# Design review: a nanobody against a bacterial ATP-grasp domain-containing protein

The starting design is a 126-residue nanobody that sits against a bacterial ATP-grasp domain-containing protein, mainly through CDR3, with help from CDR1. All structures and binding effects described here are computed, not measured.

Target: MPTLILTPRFTEDAQALWRAANRLGWDVERLRSWQVLDELRSIADPVLYLEGLFGQTLAAEFGLRLLEPPLDWLPNLPREFRKRWGSLSTLEACRELVEPAFIKPPNDKSFPARVYTGAELPLEYDNDTPVLVAEVVAWEKEFRCFVLDRQIRAISVYLRNGELQRDRDFAAADAELAEVESFVDLVLADTRIELPRTAVLDVGVICDRGWAVVEQNAAWGAGLYGCDPVRVLEVLKYAAVQI

Starting design: QVQLQESGGGLVQAGGSLRLSCAASGRTISSYTMGWYRQAPGKEREFVATISSDGSTNYADSVKGRFTISRDNAKNTVYLQMNSLKPEDTAVYYCAATLIPISDDFVGTLSLWSYWGQGTQVTVSS

The two are predicted to dock like this:
Amino acid sequence: MPTLILTPRFTEDAQALWRAANRLGWDVERLRSWQVLDELRSIADPVLYLEGLFGQTLAAEFGLRLLEPPLDWLPNLPREFRKRWGSLSTLEACRELVEPAFIKPPNDKSFPARVYTGAELPLEYDNDTPVLVAEVVAWEKEFRCFVLDRQIRAISVYLRNGELQRDRDFAAADAELAEVESFVDLVLADTRIELPRTAVLDVGVICDRGWAVVEQNAAWGAGLYGCDPVRVLEVLKYAAVQI
Amino acid sequence: QVQLQESGGGLVQAGGSLRLSCAASGRTISSYTMGWYRQAPGKEREFVATISSDGSTNYADSVKGRFTISRDNAKNTVYLQMNSLKPEDTAVYYCAATLIPISDDFVGTLSLWSYWGQGTQVTVSS
Repeated sequence: MPTLILTPRFTEDAQALWRAANRLGWDVERLRSWQVLDELRSIADPVLYLEGLFGQTLAAEFGLRLLEPPLDWLPNLPREFRKRWGSLSTLEACRELVEPAFIKPPNDKSFPARVYTGAELPLEYDNDTPVLVAEVVAWEKEFRCFVLDRQIRAISVYLRNGELQRDRDFAAADAELAEVESFVDLVLADTRIELPRTAVLDVGVICDRGWAVVEQNAAWGAGLYGCDPVRVLEVLKYAAVQI
Repeated sequence: QVQLQESGGGLVQAGGSLRLSCAASGRTISSYTMGWYRQAPGKEREFVATISSDGSTNYADSVKGRFTISRDNAKNTVYLQMNSLKPEDTAVYYCAATLIPISDDFVGTLSLWSYWGQGTQVTVSS
């Protein structure tokens, strides 16, 4: 019997997963603090939905390691799936940029992901702090795909022309979802592309360039948007491995 | 705060050789990706060669086998050895530097290069 483990924070995504876990007959445990009590360590089949910054530390309390993409996953994608330049770099390197670029921390939210000039970058982090840097492009639309064993398990639109689609209930036409699936299937079929057993692939259409990969996120910490929470739980079952 | 100064340009007959130098000052270049670009009159600046901080090199197809980029981090200098020169190699040659890793498919993106030299003229007579 799986047990869904949730952080102390109350979020819409955690609540949607809680309700879905109940429908599947799973147990659910919401941590009361960022420490794991001894009786929780004896849970036989924990399924973790955690926050990125502290996720690995909490997973280790359950004897688990969370699956994550490599830091340089996006810049190492074949050009036809990126359609824009991108690199794994450092804050020091990016401070020397002469043009604005899209810059984000690779695996955490230590500072906001957005377009920066070199002068705008935060000063409180070490110069060798890794960052992903990429060409500024305009995204017509963006979709989130939960993936297990290189197969799509859930899809949702989340942005159209920079606008979050919550007020539209994340609606997308079947023909549009088929286009997303077709593109993601090409990515998943390409043996040059490394993926952990579970992943979240964000994909979209760059204006005047077509379909491209936005980024990979770890499944255990990704927001659901309009994805079916039951299908997301099926992915989350495999988002960690025993140490 | 890196300053780049090219030297070694000049007039040479077709089939000849020249060695360009790019001396850097202000900071050591050991962590930098270095590049050579060239611009002929009426044309856009085009990629010639790059050398990464680990010594990996990349070349434009038009110069591959004839030109060699190298670096001497102790002298804070990058070189371009140009052999078997052709009249179409006539251009102003620019040295460039960046801390951003440059993959082969981004060599045409000039905005990634933080520092540029003033250029040195190479003229290849027929």

Numbering is sequential along each chain and follows no antibody scheme. The binder's Arg27, Tyr32, Ser114 and Tyr115 converge on Glu96 in a target helix, while its Leu99 and Ile100 rest along that helix. Binder Pro101 makes a backbone hydrogen bond to Ser87 in a target strand. The binder's Phe106, Thr109 and Leu112 gather around target Trp85, and its Asp105 and Ser111 touch target Arg79 and Glu99, respectively.

Each mutant carries binder substitutions made in the parent sequence, the best design at that point.

## 1. Asp105Glu/Ser111Val

Relative to the parent sequence, Asp105Glu/Ser111Val greatly weakens the predicted association. It lengthens the acid beside target Arg79 and replaces a hydroxyl-bearing side chain beside target Glu99 with a nonpolar one. The mutant cannot be placed reliably, so contacts do not explain the loss.

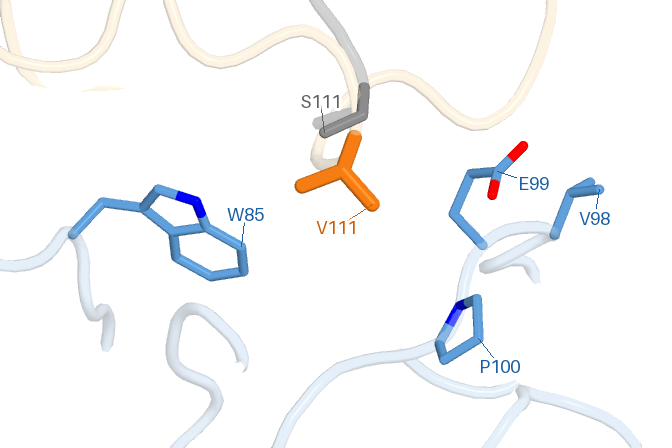
Ser111Val, with the old side chain gray, the new one orange, and target Trp85, Val98, Glu99 and Pro100 blue. The close-ups each come from a single predicted structure, whose polar contacts are dashed; the text counts only contacts that most of the models share.

## 2. Asn58Tyr/Thr109Val

Swapped into the parent sequence, Asn58Tyr/Thr109Val boosts predicted binding, and both substitutions carry forward. Valine keeps threonine's branched shape and its contact with target Trp85, but has a methyl in place of the hydroxyl, which plausibly suits the indole ring. Binder position 58, in CDR2, makes no lasting contact before or after, though its contribution cannot be excluded.

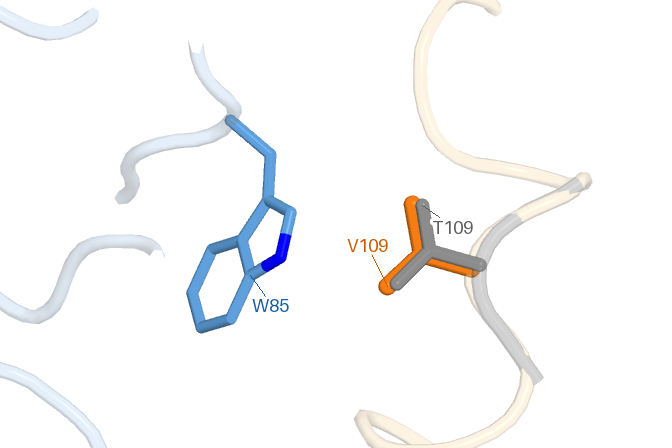
Thr109Val beside target Trp85.

## 3. Phe106Thr

For Phe106Thr, the predicted outcome is a gain of affinity, and the substitution is kept. In the parent, the phenylalanine lies against target Arg82, Trp85 and Gly86, whereas threonine touches only Trp85. The reduced contact does not itself explain the gain; a bulky ring may simply fit this partly charged patch poorly.

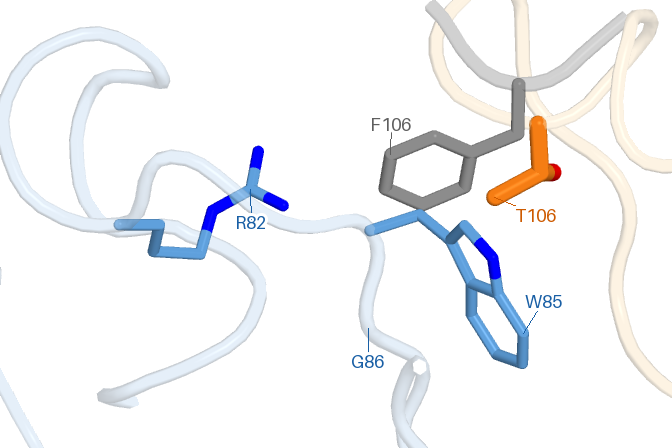
Phe106Thr with target Arg82, Trp85 and Gly86.

## 4. Asp105Glu

Asp105Glu is expected to leave complex formation essentially unaffected, and it is not kept. In the current parent, the aspartate rests against target Arg79 and forms salt bridges with both Arg79 and Arg82. Glutamate does the same, suggesting that the flexible arginines accommodate either length of acid.

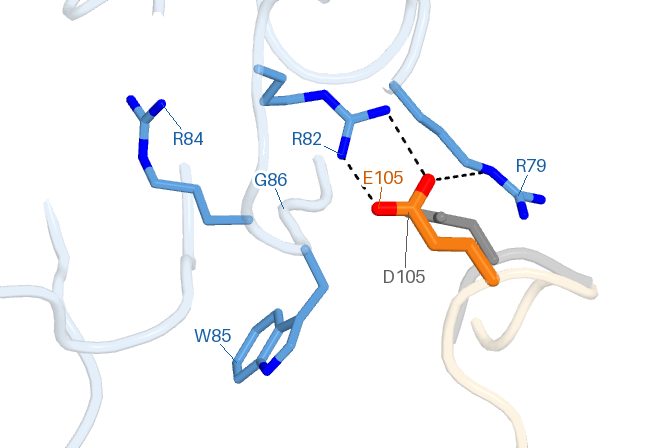
Asp105Glu with target Arg79, Arg82 and Arg84.

## 5. Ser56Ile/Asp105Glu

As modelled, the Ser56Ile/Asp105Glu mutant may well bind about as tightly as the parent sequence, which stays in place. Glutamate again preserves the salt bridges to target Arg79 and Arg82. Neither serine nor isoleucine at binder position 56 engages the target consistently, so the added hydrophobic surface apparently finds no partner.

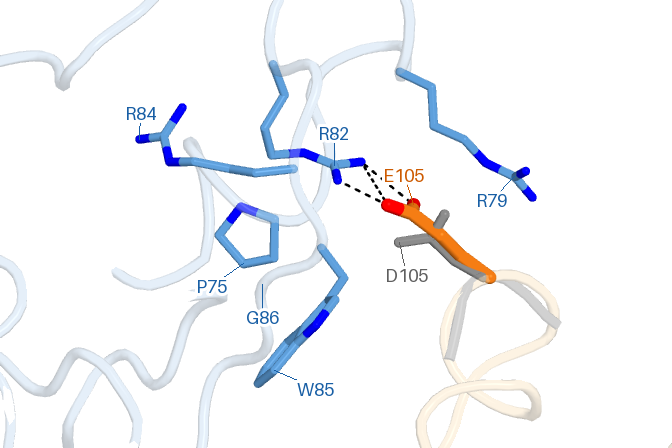
Asp105Glu with target Pro75, Arg79 and Arg82.

## 6. Arg27Ser/Pro101Ile/Leu112Gly

Compared with the parent sequence, Arg27Ser/Pro101Ile/Leu112Gly sharply weakens the computed association and leaves no dependable binding pose. The binder gives up the charge that pairs with target Glu96, the rigid ring against target Ser89 and a hydrophobic side chain on target Trp85. Any of these losses, or a more flexible CDR3, could be responsible.

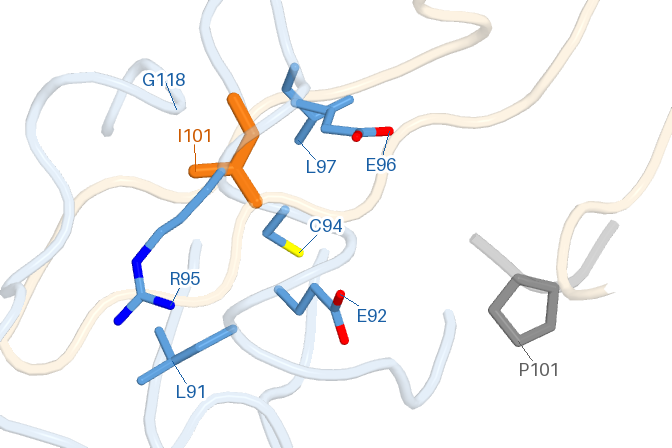
Pro101Ile, with the mutant laid onto the earlier design's pose and target Leu91, Glu92, Glu96 and Leu97 drawn.

## 7. Val109Phe

Introduced into the parent sequence, Val109Phe severely impairs predicted binding. Valine sits against target Trp85, while the phenylalanine mutant has no trustworthy placement. Aromatic rings can stack well with tryptophan, but this one probably needs more room than the site offers.

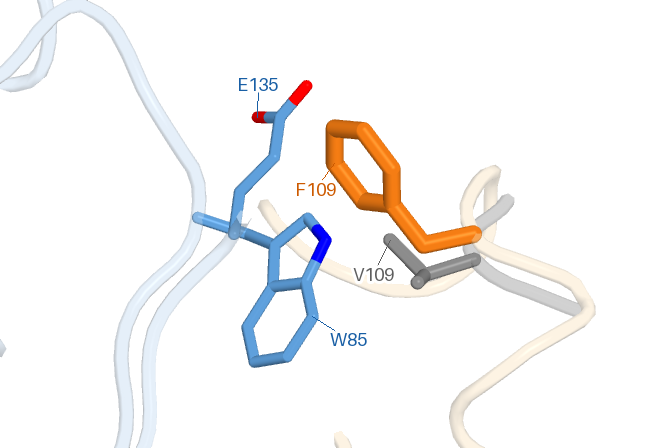
Val109Phe with target Trp85 and Glu135.

## 8. Ser111Asp/Tyr115Phe

The prediction for Ser111Asp/Tyr115Phe is a loss of affinity. Aspartate keeps serine's contact with target Glu99 but brings a like charge close to it. Phenylalanine still lies against target Glu96 but lacks tyrosine's hydrogen bond. Both repulsion and the missing bond are plausible costs, and this mutant cannot separate them.

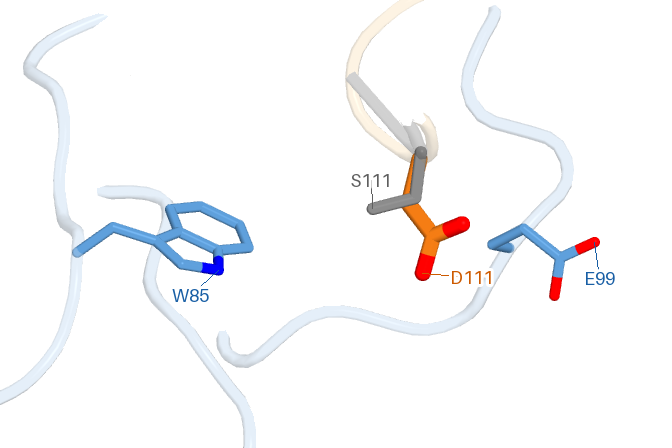
Ser111Asp with target Trp85 and Glu99.

## 9. Leu99His

Leu99His is predicted to disfavor complex formation. The binder's leucine spans Glu92, Ala93 and Glu96 on the target helix. Histidine keeps the Ala93 contact and hydrogen-bonds to Glu96, but the new bond apparently does not repay the loss of leucine's broader packing.

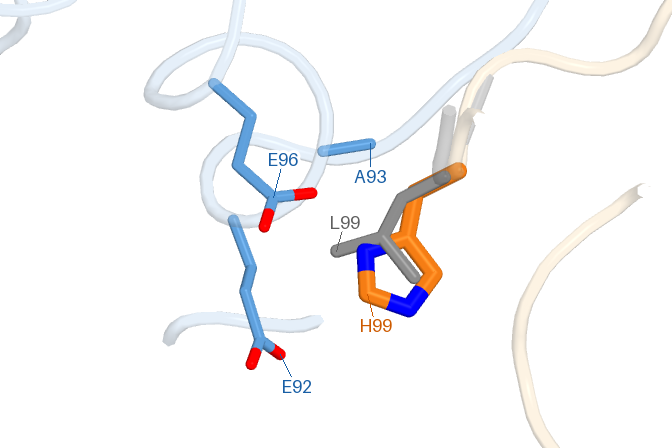
Leu99His with target Glu92, Ala93 and Glu96.

## 10. Ser111Leu/Leu112Met/Tyr115Lys

The Ser111Leu/Leu112Met/Tyr115Lys mutant is expected to bind far less tightly than the parent sequence. The new leucine reaches target Trp85 as well as Glu99, and methionine stays on Trp85. Lysine, despite its complementary charge, loses tyrosine's hold on target Glu96, and the hydrogen bond from binder Ser114 shifts from that glutamate's backbone to its side chain. Disruption there is a plausible cause, though no substitution is isolated.

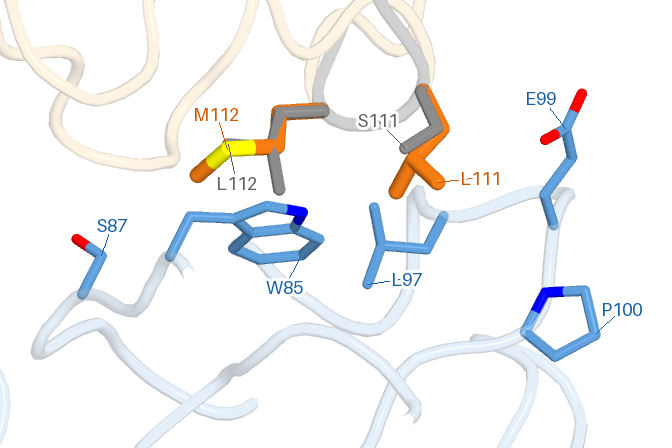
Ser111Leu and Leu112Met with target Trp85, Ser87, Leu97 and Glu99.

## 11. Val109Ile

Relative to the parent sequence, Val109Ile weakens the modelled association. Isoleucine still meets target Trp85, and binder Ile100 gains a contact with target Cys94, so the contacts show no obvious penalty. Together with the phenylalanine result, this suggests that even one extra carbon crowds the site.

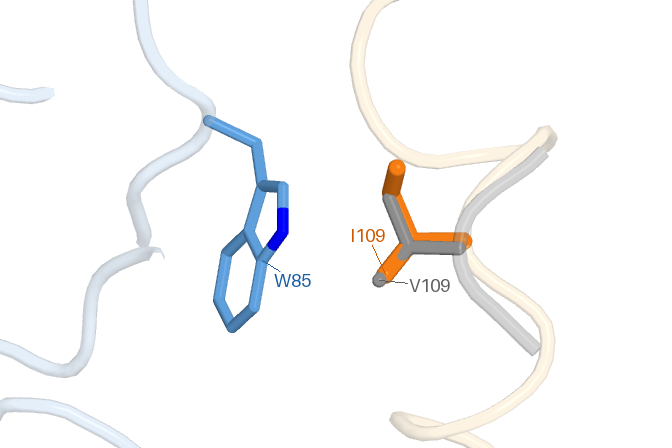
Val109Ile beside target Trp85.

## 12. Arg27Trp/Asp105Leu

Placed in the parent sequence, Arg27Trp/Asp105Leu greatly impairs predicted binding, and no reliable pose emerges. The original residues form salt bridges, the arginine with target Glu96 and the aspartate with target Arg79 and Arg82. Hydrophobic replacements cannot pair with those charges, which may account for the loss at either site or both.

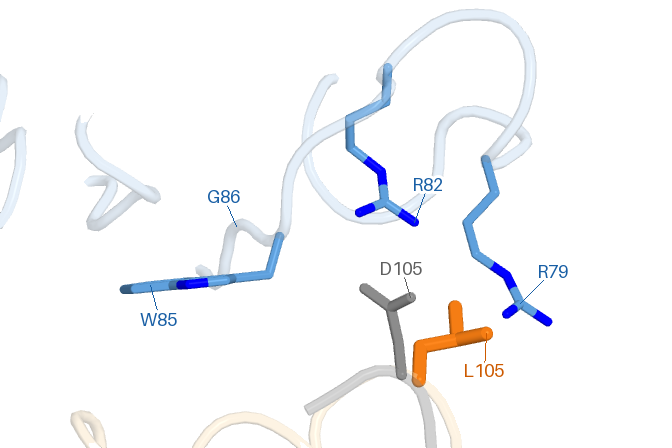
Asp105Leu with target Arg79, Arg82, Trp85 and Gly86.

## 13. Ser114Tyr

For Ser114Tyr, the computed outcome is a large loss of affinity. Serine tucks against target Glu96 and hydrogen-bonds to its backbone. Tyrosine carries its hydroxyl much farther out and probably cannot fit the same space, although the mutant's placement is too uncertain to confirm this.

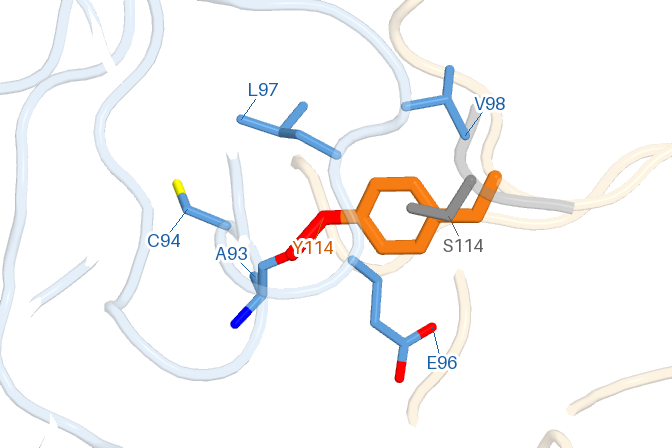
Ser114Tyr with target Ala93, Glu96 and Leu97.

## 14. Val109Leu

Val109Leu is predicted to strongly disfavor complex formation. Leucine stays on target Trp85 and binder Ile100 picks up target Cys94, but binder Pro101 loses its contact with target Ser89. A longer side chain without valine's branch near the backbone may shift the loop.

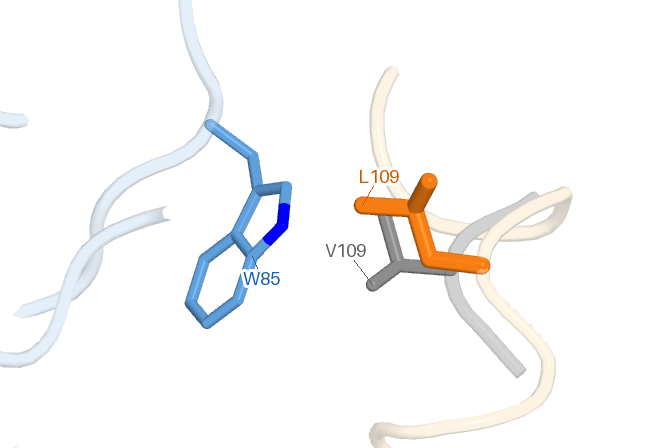
Val109Leu beside target Trp85.

## 15. Arg27Lys/Tyr32Phe

As modelled, the Arg27Lys/Tyr32Phe mutant binds far less tightly than the parent sequence. Lysine only grazes target Glu96, where arginine forms a salt bridge, and phenylalanine loses tyrosine's hydrogen bond and packing there. Binder Tyr115 also stops resting against that glutamate. The site seems to need a hydrogen-bonding geometry that these conservative substitutions together fail to supply.

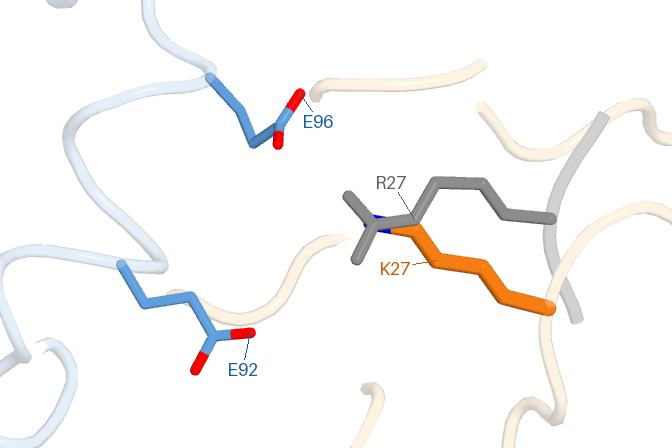
Arg27Lys with target Glu92 and Glu96.

## 16. Asp105Glu/Ser111Val/Trp113Ile

Relative to the parent sequence, Asp105Glu/Ser111Val/Trp113Ile strengthens the predicted association, and all three substitutions are kept. Glutamate retains the salt bridge to target Arg82 but leaves Arg79, and valine stays against target Glu99. Binder position 113 has no persistent contact before or after.

These contacts do not explain the gain. The first two substitutions fare very poorly in mutant 1, so their effect appears to depend on Trp113Ile, on the substitutions adopted in between, or on both.

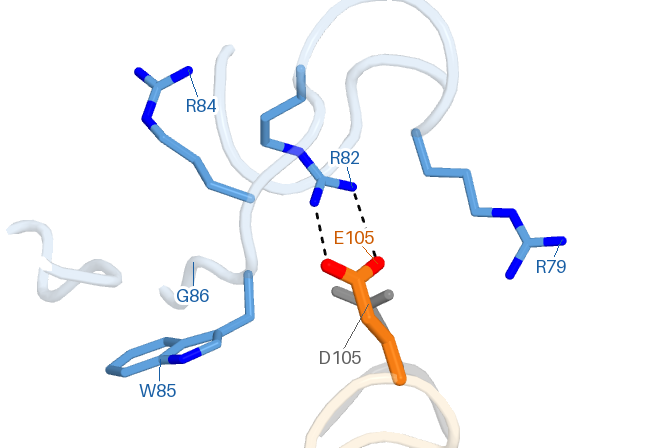
Asp105Glu with target Arg79, Arg82, Arg84 and Trp85.

## The final design

Mutant 16 is the best design overall, with a confidently modelled interface and far better predicted binding than the start. It carries Asn58Tyr/Asp105Glu/Phe106Thr/Thr109Val/Ser111Val/Trp113Ile.

Final sequence: QVQLQESGGGLVQAGGSLRLSCAASGRTISSYTMGWYRQAPGKEREFVATISSDGSTYYADSVKGRFTISRDNAKNTVYLQMNSLKPEDTAVYYCAATLIPISDETVGVLVLISYWGQGTQVTVSS

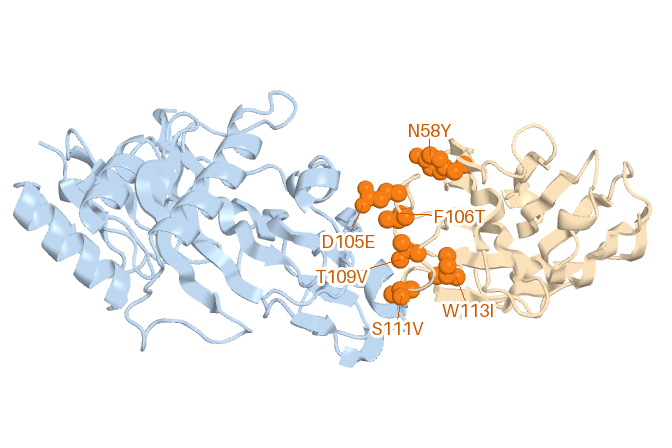
The whole final complex, with the target pale blue, the binder pale orange and the side chains that differ from the start as orange spheres.

## What this target wants from a binder

The predictions favor an intact polar network around target Glu96, supplied by binder Arg27, Tyr32, Tyr115 and the small Ser114. Every mutant that alters this group fares worse, although only Ser114 is changed alone. Beside it, the binder's nonpolar Leu99 and Ile100 cover the target helix, and its Pro101 holds the strand.

At target Trp85, the predictions favor compact binder side chains: valine at 109 and threonine over phenylalanine at 106, alongside the retained Leu112. Thr106 has no steady contact in the final model, so its value may lie in its smaller size. Binder position 105 accepts either acid opposite target Arg82, and position 111 takes serine or valine, both subject to the surrounding sequence.

The predictions argue against anything larger than valine at binder position 109, a bulky ring at 114, histidine at 99, and combinations that strip the salt bridges or tyrosine hydroxyls. An acid facing target Glu99 is probably also best avoided.